Q: The target is the bacterial protein MraZ, with this sequence: MSVRGRYQGDGIGLVDDKGRVAIPSALRTTLSANAPKANGKDGGTIIIGAHQKNRCLVAYDPGYVDILAERLDRRESENTSENGEYDYNIKRAAASGEAVPFDGSGRFIMPAFPRFYAGIKGHAFFYGVLDYIEIWDPATLIATDGMPPVVKEMARFYMAEKGVQL

The starting design is a 65-residue minibinder: QSPNVSPAQTADFKRRKKALFDRMMDLDDQMSKADGGEKARLLAQYNATKQQFFDLVAAYERAAQ

This is the structural model for those sequences.
């Protein structure tokens, strides 16, 4: 019944050597709006998994899980490879999603495998892409072919504010 | 705040949720200093504590309906 909030907003989180990082406030607000029983001012749950194509993470509220499953079901039923073969990979990366608790300041422990997969070290660029959140190592984002120039410039700008020239 | 739970129940929920989160942070810190069997035991406790966090949230959601 409720209309889902769109994930809009961005920010750089500082990632400590144990993988601790905070979700930017604008994205936390949408996490709460989309799963109000699970998430609130005192923290909640974020689902974090590997992106299907890129070396980045996909993150979303627990209420998105069924929506994502339905979208992937549709892609499977409609998808035809150039060879006419069924693409068994459509759901495989999405199955990596893991529920992760966060506190009232948005702080969570980014799991080790996601950090390794995305190459995240001292900085995580959080970027709302309407239906979900992407989490990137800033250098990896800039090096990604096909990334819109404005997104690369955002990553450079925010990292320059942190004293880091990319 | 849900109309089906009291302010005291909500405060208790928030306190217990924070305690479980803080324990997860502590267990994670201990794992970074451990290896072998000790790290495996800490990982089991971490995963159990994380499950308790999710179970607490689910129980509160049911009570608030």
């Amino acid at each position: 019944m409720s209309v889902r909030g769109r994930y809009q907003g961005d920010g750089i989180g500082l990632v400590d050597d144990k993988g601790r990082v905070a979700i930017p406030s604008a994205l936390r607000t949408t996490l709460s709006a989309n799963a109000p029983k699970a998430n609130g001012k005192d923290g909640g749950t974020i689902i974090i998994g590997a992106h299907q194509k890129n070396r980045c993470l996909v993150a979303y509220d627990p209420g998105y899980v069924d929506i994502l499953a339905e979208r992937l079901d549709r892609r499977e039923s409609e998808n035809t490879s150039e060879n006419g073969e069924y693409d068994y990979n459509i759901k495989r990366a999405a199955a990596s999603g893991e529920a992760v608790p966060f506190d009232g300041s948005g702080r969570f422990i980014m799991p080790a495998f996601p950090r390794f997969y995305a190459g995240i070290k001292g900085h995580a660029f959080f970027y709302g892409v309407l239906d979900y959140i992407e989490i990137w190592d800033p250098a990896t984002l800039i090096a990604t072919d096909g990334m819109p120039p404005v997104v690369k410039e955002m990553a450079r700008f925010y990292m320059a504010e942190k004293g880091v020239q990319l | 705040q849900s109309p089906n739970v009291s302010p005291a129940q909500t405060a208790d929920f928030k306190r217990r949720k924070k305690a479980l989160f803080d324990r997860m942070m502590d267990l994670d810190d201990q794992m970074s200093k451990a290896d072998g069997g000790e790290k495996a035991r800490l990982l089991a406790q971490y995963n159990a504590t994380k499950q308790q966090f999710f179970d607490l949230v689910a129980a509160y959601e049911r009570a608030a309906q």

Where does it sit on MraZ?

A: Its two helices lie across target strands bearing the nonpolar Ala99, Pro101, Phe102 and Ile109 and the charged Arg20 and Glu98. Target loops add Lys18, Lys37, Ala38 and Asp42. Every structure and change in binding here comes from computation, not measurement.

Q: The first trial puts histidine in place of the binder's Lys17 and tryptophan in place of Glu61. What happens?

A: Predicted affinity decreases sharply, and no reliable pose emerges. In the starting design, Lys17 forms a salt bridge with target Asp42 and a hydrogen bond to the Gly43 backbone, while Glu61 rests against target Lys37 and Ala38. A shorter, mostly neutral histidine may not replace lysine's bonds, though the bulky tryptophan could also be responsible.

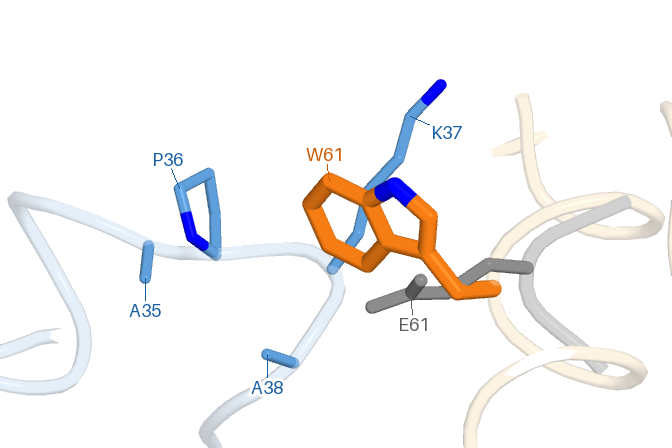
Tryptophan (orange) in place of Glu61 (gray), overlaid on the earlier pose, with target Lys37 and Ala38 in blue. These views use one predicted model apiece and draw its polar contacts as dashes; the text goes by what most predictions agree on, which may be fewer bonds.

Q: What about glutamate in place of Lys33 and leucine in place of Phe54?

A: This scores above the start and becomes the running best. On the second helix, Phe54 touches target Ala99 and Pro101, whereas leucine keeps only Ala99. Position 33 has no steady contact either way. Elsewhere, binder Asp29 gains a salt bridge to target Arg20, and binder Lys50 a hydrogen bond to the Ala99 backbone, so the helices may settle more favorably.

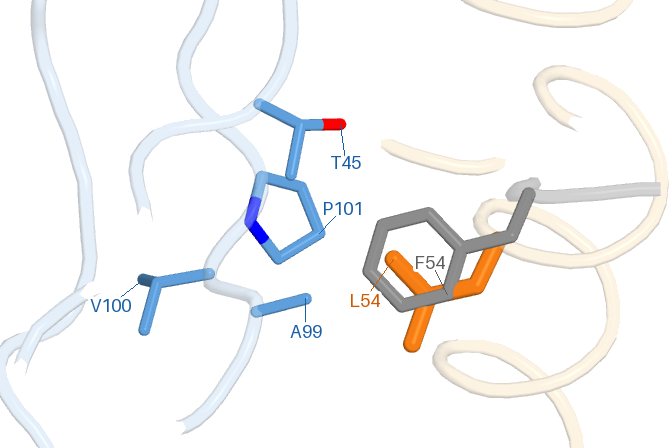
Leucine in place of Phe54, near target Ala99 and Pro101.

Q: And serine in place of Lys17, with valine in place of Ser32?

A: Predicted binding is greatly reduced, leaving the binder's placement uncertain. Ser32 only grazes target Lys18, but Lys17 bonds to target Asp42 and the backbones of Ala38 and Gly43. Serine lacks lysine's reach and charge, which seems the likelier cause.

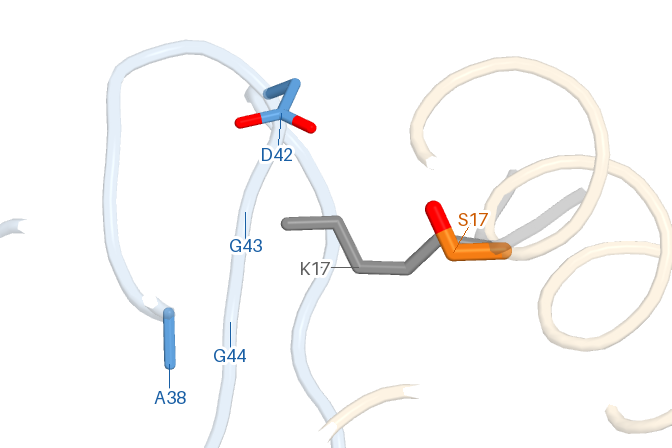
Serine in place of Lys17, overlaid on the earlier pose near target Ala38, Asp42 and Gly43.

Q: How does glutamine in place of Asp29 fare with arginine in place of Glu61?

A: It scores far below the running best, with no dependable pose. Glutamine removes the charge that pairs with target Lys18 and Arg20, and arginine would bring a positive charge near target Lys37. Either could hurt.

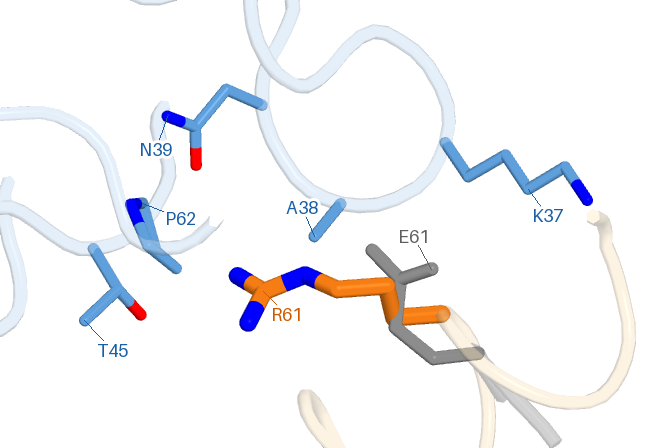
Arginine in place of Glu61, overlaid on the earlier pose near target Lys37 and Ala38.

Q: What comes of glutamate in place of Met25 and valine in place of Tyr46?

A: Predicted affinity decreases steeply, and the complex is not modelled with confidence. Met25 lies against target Arg20, Arg107 and Ile109, and Tyr46 also meets Ile109. A charged glutamate and a short valine probably cover that nonpolar side chain poorly, despite the arginines nearby.

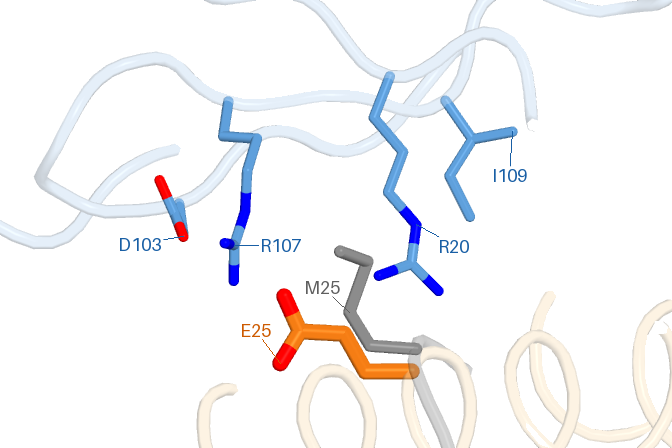
Glutamate in place of Met25, overlaid on the earlier pose near target Arg20, Arg107 and Ile109.

Q: And leucine in place of Phe21, with glutamate in place of Ala64?

A: The pair scores far below the running best and has no clear placement. Phe21 sits against target Pro101, Phe102 and Asp103, and Ala64 makes a backbone hydrogen bond to target Lys37. Losing the broad ring is a plausible cause, but the two mutations are not separated.

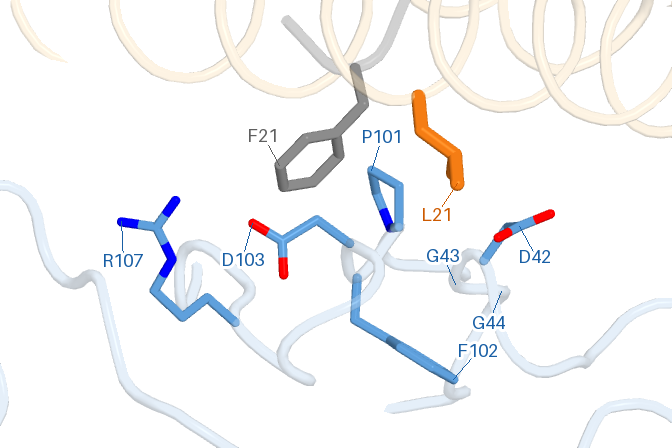
Leucine in place of Phe21, near target Pro101, Phe102 and Asp103.

Q: What about tryptophan in place of Phe21 and isoleucine in place of Phe53?

A: Predicted binding is again greatly reduced, without a trustworthy pose. Both phenylalanines meet target Pro101, one from each helix, and Phe53 also touches target Gly44. Enlarging one ring while removing the other may spoil their fit around the proline.

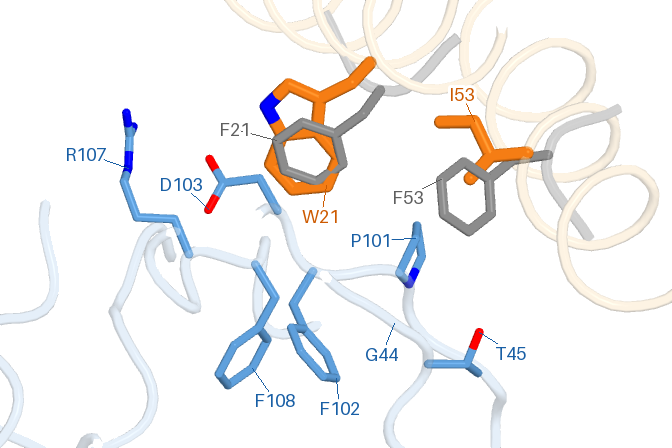
Tryptophan in place of Phe21 and isoleucine in place of Phe53, near target Gly44, Pro101 and Phe102.

Q: What does aspartate in place of Tyr46 do?

A: It causes a large decrease in predicted affinity, and the pose becomes uncertain. Tyrosine's ring lies on target Ile109, a nonpolar partner ill suited to a small charged group. As the only mutation, this shows that position 46 matters to the prediction, probably through that packing.

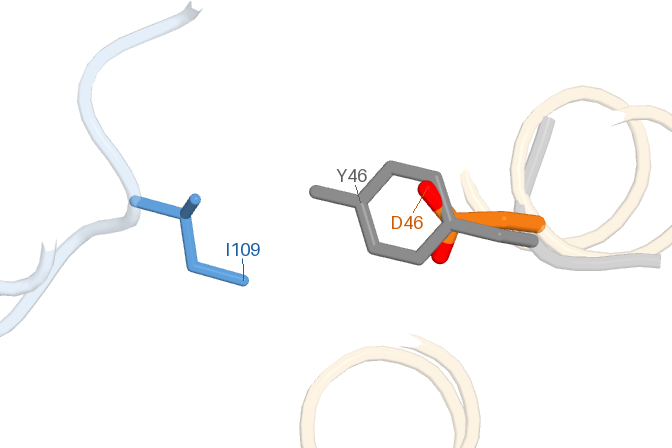
Aspartate in place of Tyr46, near target Ile109.

Q: And methionine in place of Phe13, with isoleucine in place of Met25?

A: Predicted binding is reduced. Position 13 loses a faint contact with target Lys37. Ile25 keeps the backbone hydrogen bond to target Arg20 and the packing against Arg20 and Ile109, but misses Arg107, perhaps because it is shorter. Binder Leu54 gains contact with target Thr45, which apparently does not compensate.

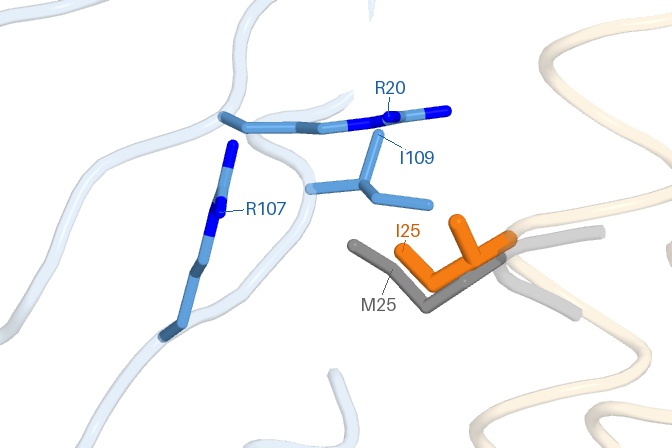
Isoleucine in place of Met25, near target Arg20, Arg107 and Ile109.

Q: How about arginine in place of Met24 and histidine in place of Asp29?

A: This trial scores below the running best, and the binder adopts a different pose. Met24's contact with target Pro101 gives way to a salt bridge from Arg24 to target Asp10. His29 has no steady partner, whereas aspartate pairs with target Lys18 and Arg20. The new bridge seems a poor exchange.

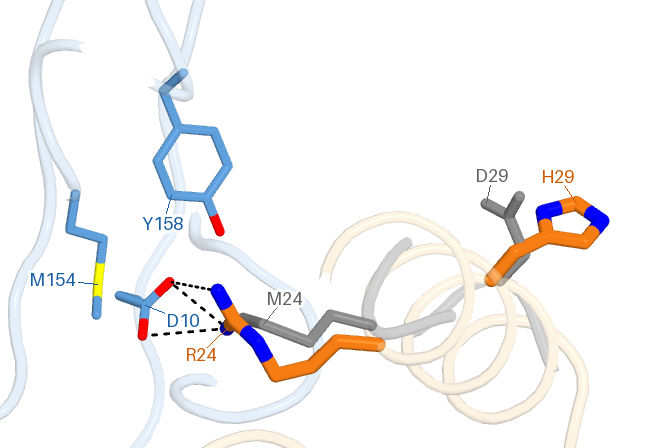
Arginine in place of Met24 and histidine in place of Asp29, with the old binder overlaid on the new pose near target Asp10, Met154 and Tyr158.

Q: What happens with tryptophan in place of Met25?

A: Predicted affinity increases, making this the running best. Tryptophan keeps methionine's contacts with target Arg20, Arg107 and Ile109 and adds Phe108, while binder Ser32 now rests against target Lys18. A broad aromatic ring suits both arginine's flat face and nonpolar neighbors, so fuller coverage probably explains the gain.

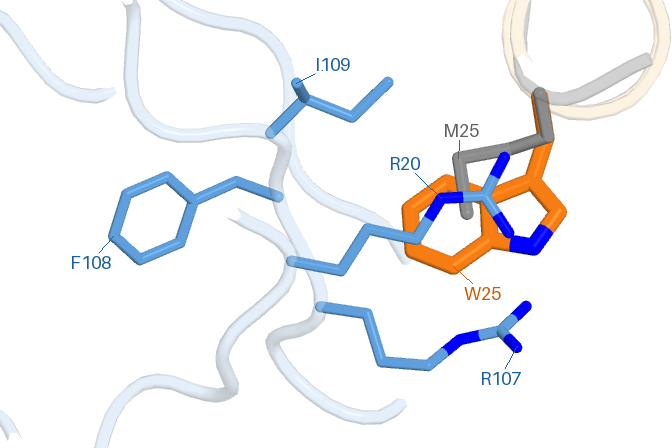
Tryptophan in place of Met25, near target Arg20, Arg107, Phe108 and Ile109.

Q: And glutamate in place of Asp28, with lysine in place of Glu61?

A: The variant scores far below the running best. Position 28 loses its salt bridge to target Arg20, keeps Ile109 and picks up Lys18. Glu61 lies against target Lys37 and Ala38, but lysine there only brushes Lys37, possibly because like charges repel.

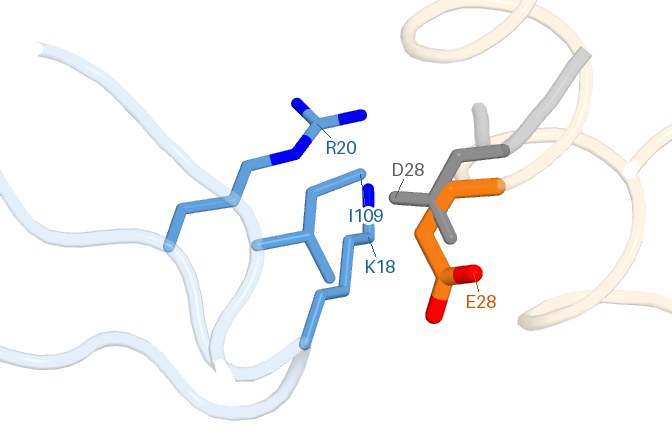
Glutamate in place of Asp28, near target Lys18, Arg20 and Ile109.

Q: What about serine in place of Trp25 and leucine in place of Lys50?

A: Predicted binding is severely reduced, and no convincing pose remains. Serine is presumably too small to cover tryptophan's patch between target Arg20 and Ile109. Lys50 touches target Pro101 and forms a salt bridge with Glu98, which leucine cannot make. Both losses may contribute.

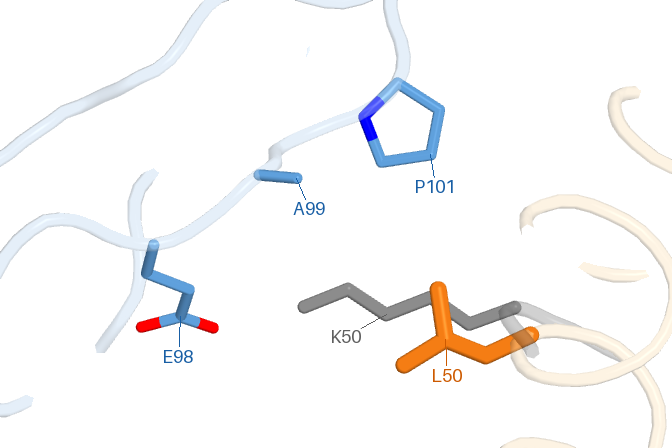
Leucine in place of Lys50, overlaid on the earlier pose near target Glu98, Ala99 and Pro101.

Q: How does histidine in place of Asp28 fare with alanine in place of Gln65?

A: Predicted binding is improved, and both mutations join the running best. His28 gives up the salt bridge to target Arg20 and lies against Lys18 and Ile109. The binder's last residue skims target Lys37 before and after. The contacts do not fully explain the gain, since Glu28 has the same partners as His28. That similarity hints that Lys61 is the trouble in the earlier pair.

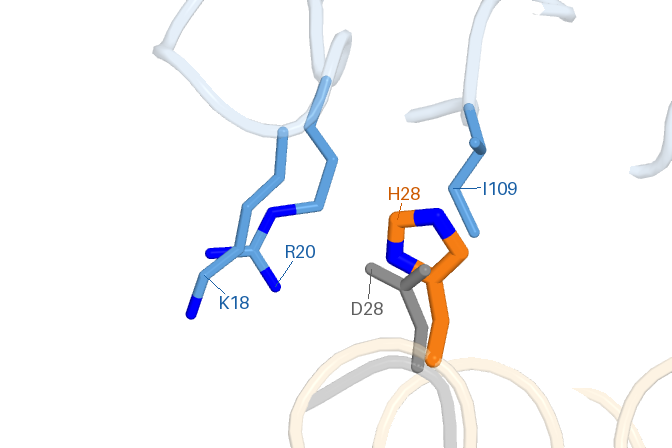
Histidine in place of Asp28, near target Lys18, Arg20 and Ile109.

Q: And glutamine in place of Leu54?

A: Predicted binding is essentially unchanged, so leucine stays. Packing against target Ala99 is exchanged for a hydrogen bond to its backbone, apparently an even trade.

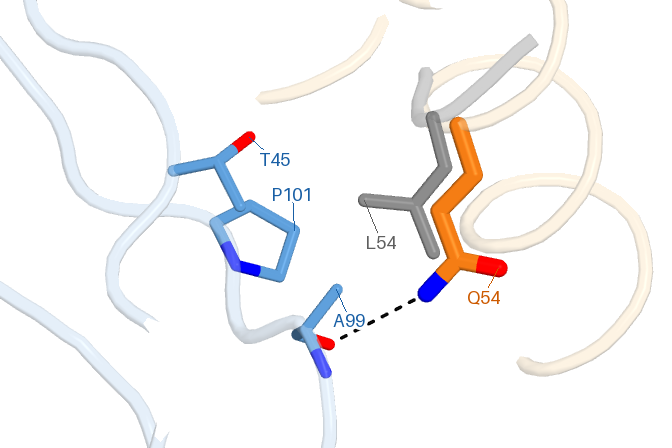
Glutamine in place of Leu54, near target Thr45, Ala99 and Pro101.

Q: What does leucine in place of Phe53 do?

A: Predicted affinity decreases greatly. Leucine still reaches target Pro101 but loses Gly44. Glycine leaves backbone exposed for a flat ring to lie on, so shape and reach probably matter here beyond being nonpolar.

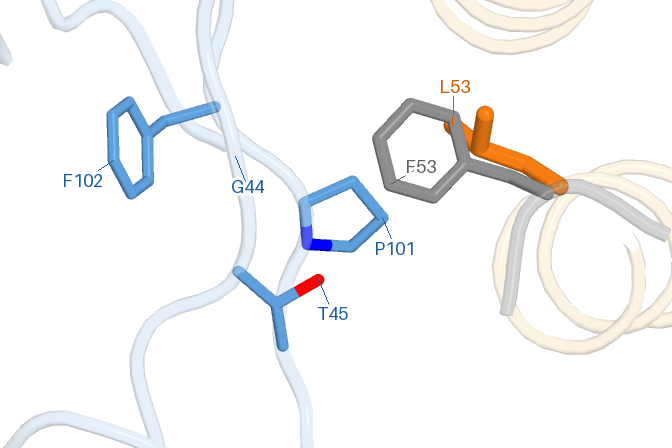
Leucine in place of Phe53, near target Gly44 and Pro101.

Q: What about isoleucine in place of Val57?

A: It scores about level with the running best, and valine is kept. Both side chains touch target Ala38. Binder Glu61 gains a hydrogen bond to that residue's backbone, with no evident benefit.

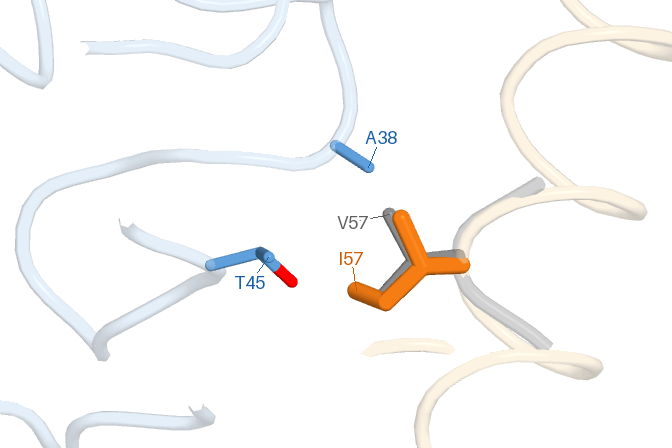
Isoleucine in place of Val57, near target Ala38 and Thr45.

Q: Which design is best overall?

A: The one carrying Trp25, His28, Glu33, Leu54 and Ala65. Its predicted affinity is far above the start's, and its interface is modelled with confidence, now including a salt bridge from Glu33 to target Lys18.

Its sequence is: QSPNVSPAQTADFKRRKKALFDRMWDLHDQMSEADGGEKARLLAQYNATKQQFLDLVAAYERAAA

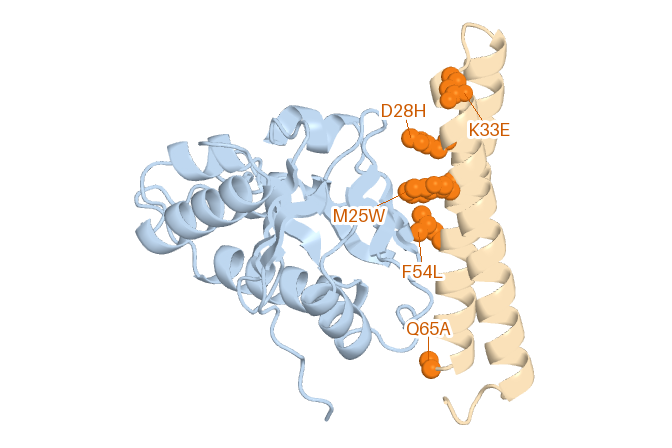
The final complex, with MraZ in pale blue, the binder in pale orange and side chains that differ from the start as orange spheres.

Q: What does this target want from a binder?

A: The predictions favor aromatic side chains over the target's strands: binder Phe21 and Phe53 around target Pro101, Tyr46 on target Ile109, and Trp25 across target Arg20, Arg107, Phe108 and Ile109. Single mutations support positions 25, 46 and 53, while the case for 21 rests on pairs.

Around that core, paired mutations suggest keeping complementary charges: binder Lys17 for target Asp42, Lys50 for target Glu98, Asp29 for target Lys18 and Arg20, and Glu61 by the target's Lys37 loop. Binder position 28 need not be acidic, 54 accepts leucine or glutamine, and 57 takes valine or isoleucine. The predictions disfavor swapping the core rings for smaller or charged side chains, stripping away those complementary charges, or placing a positive charge at 61.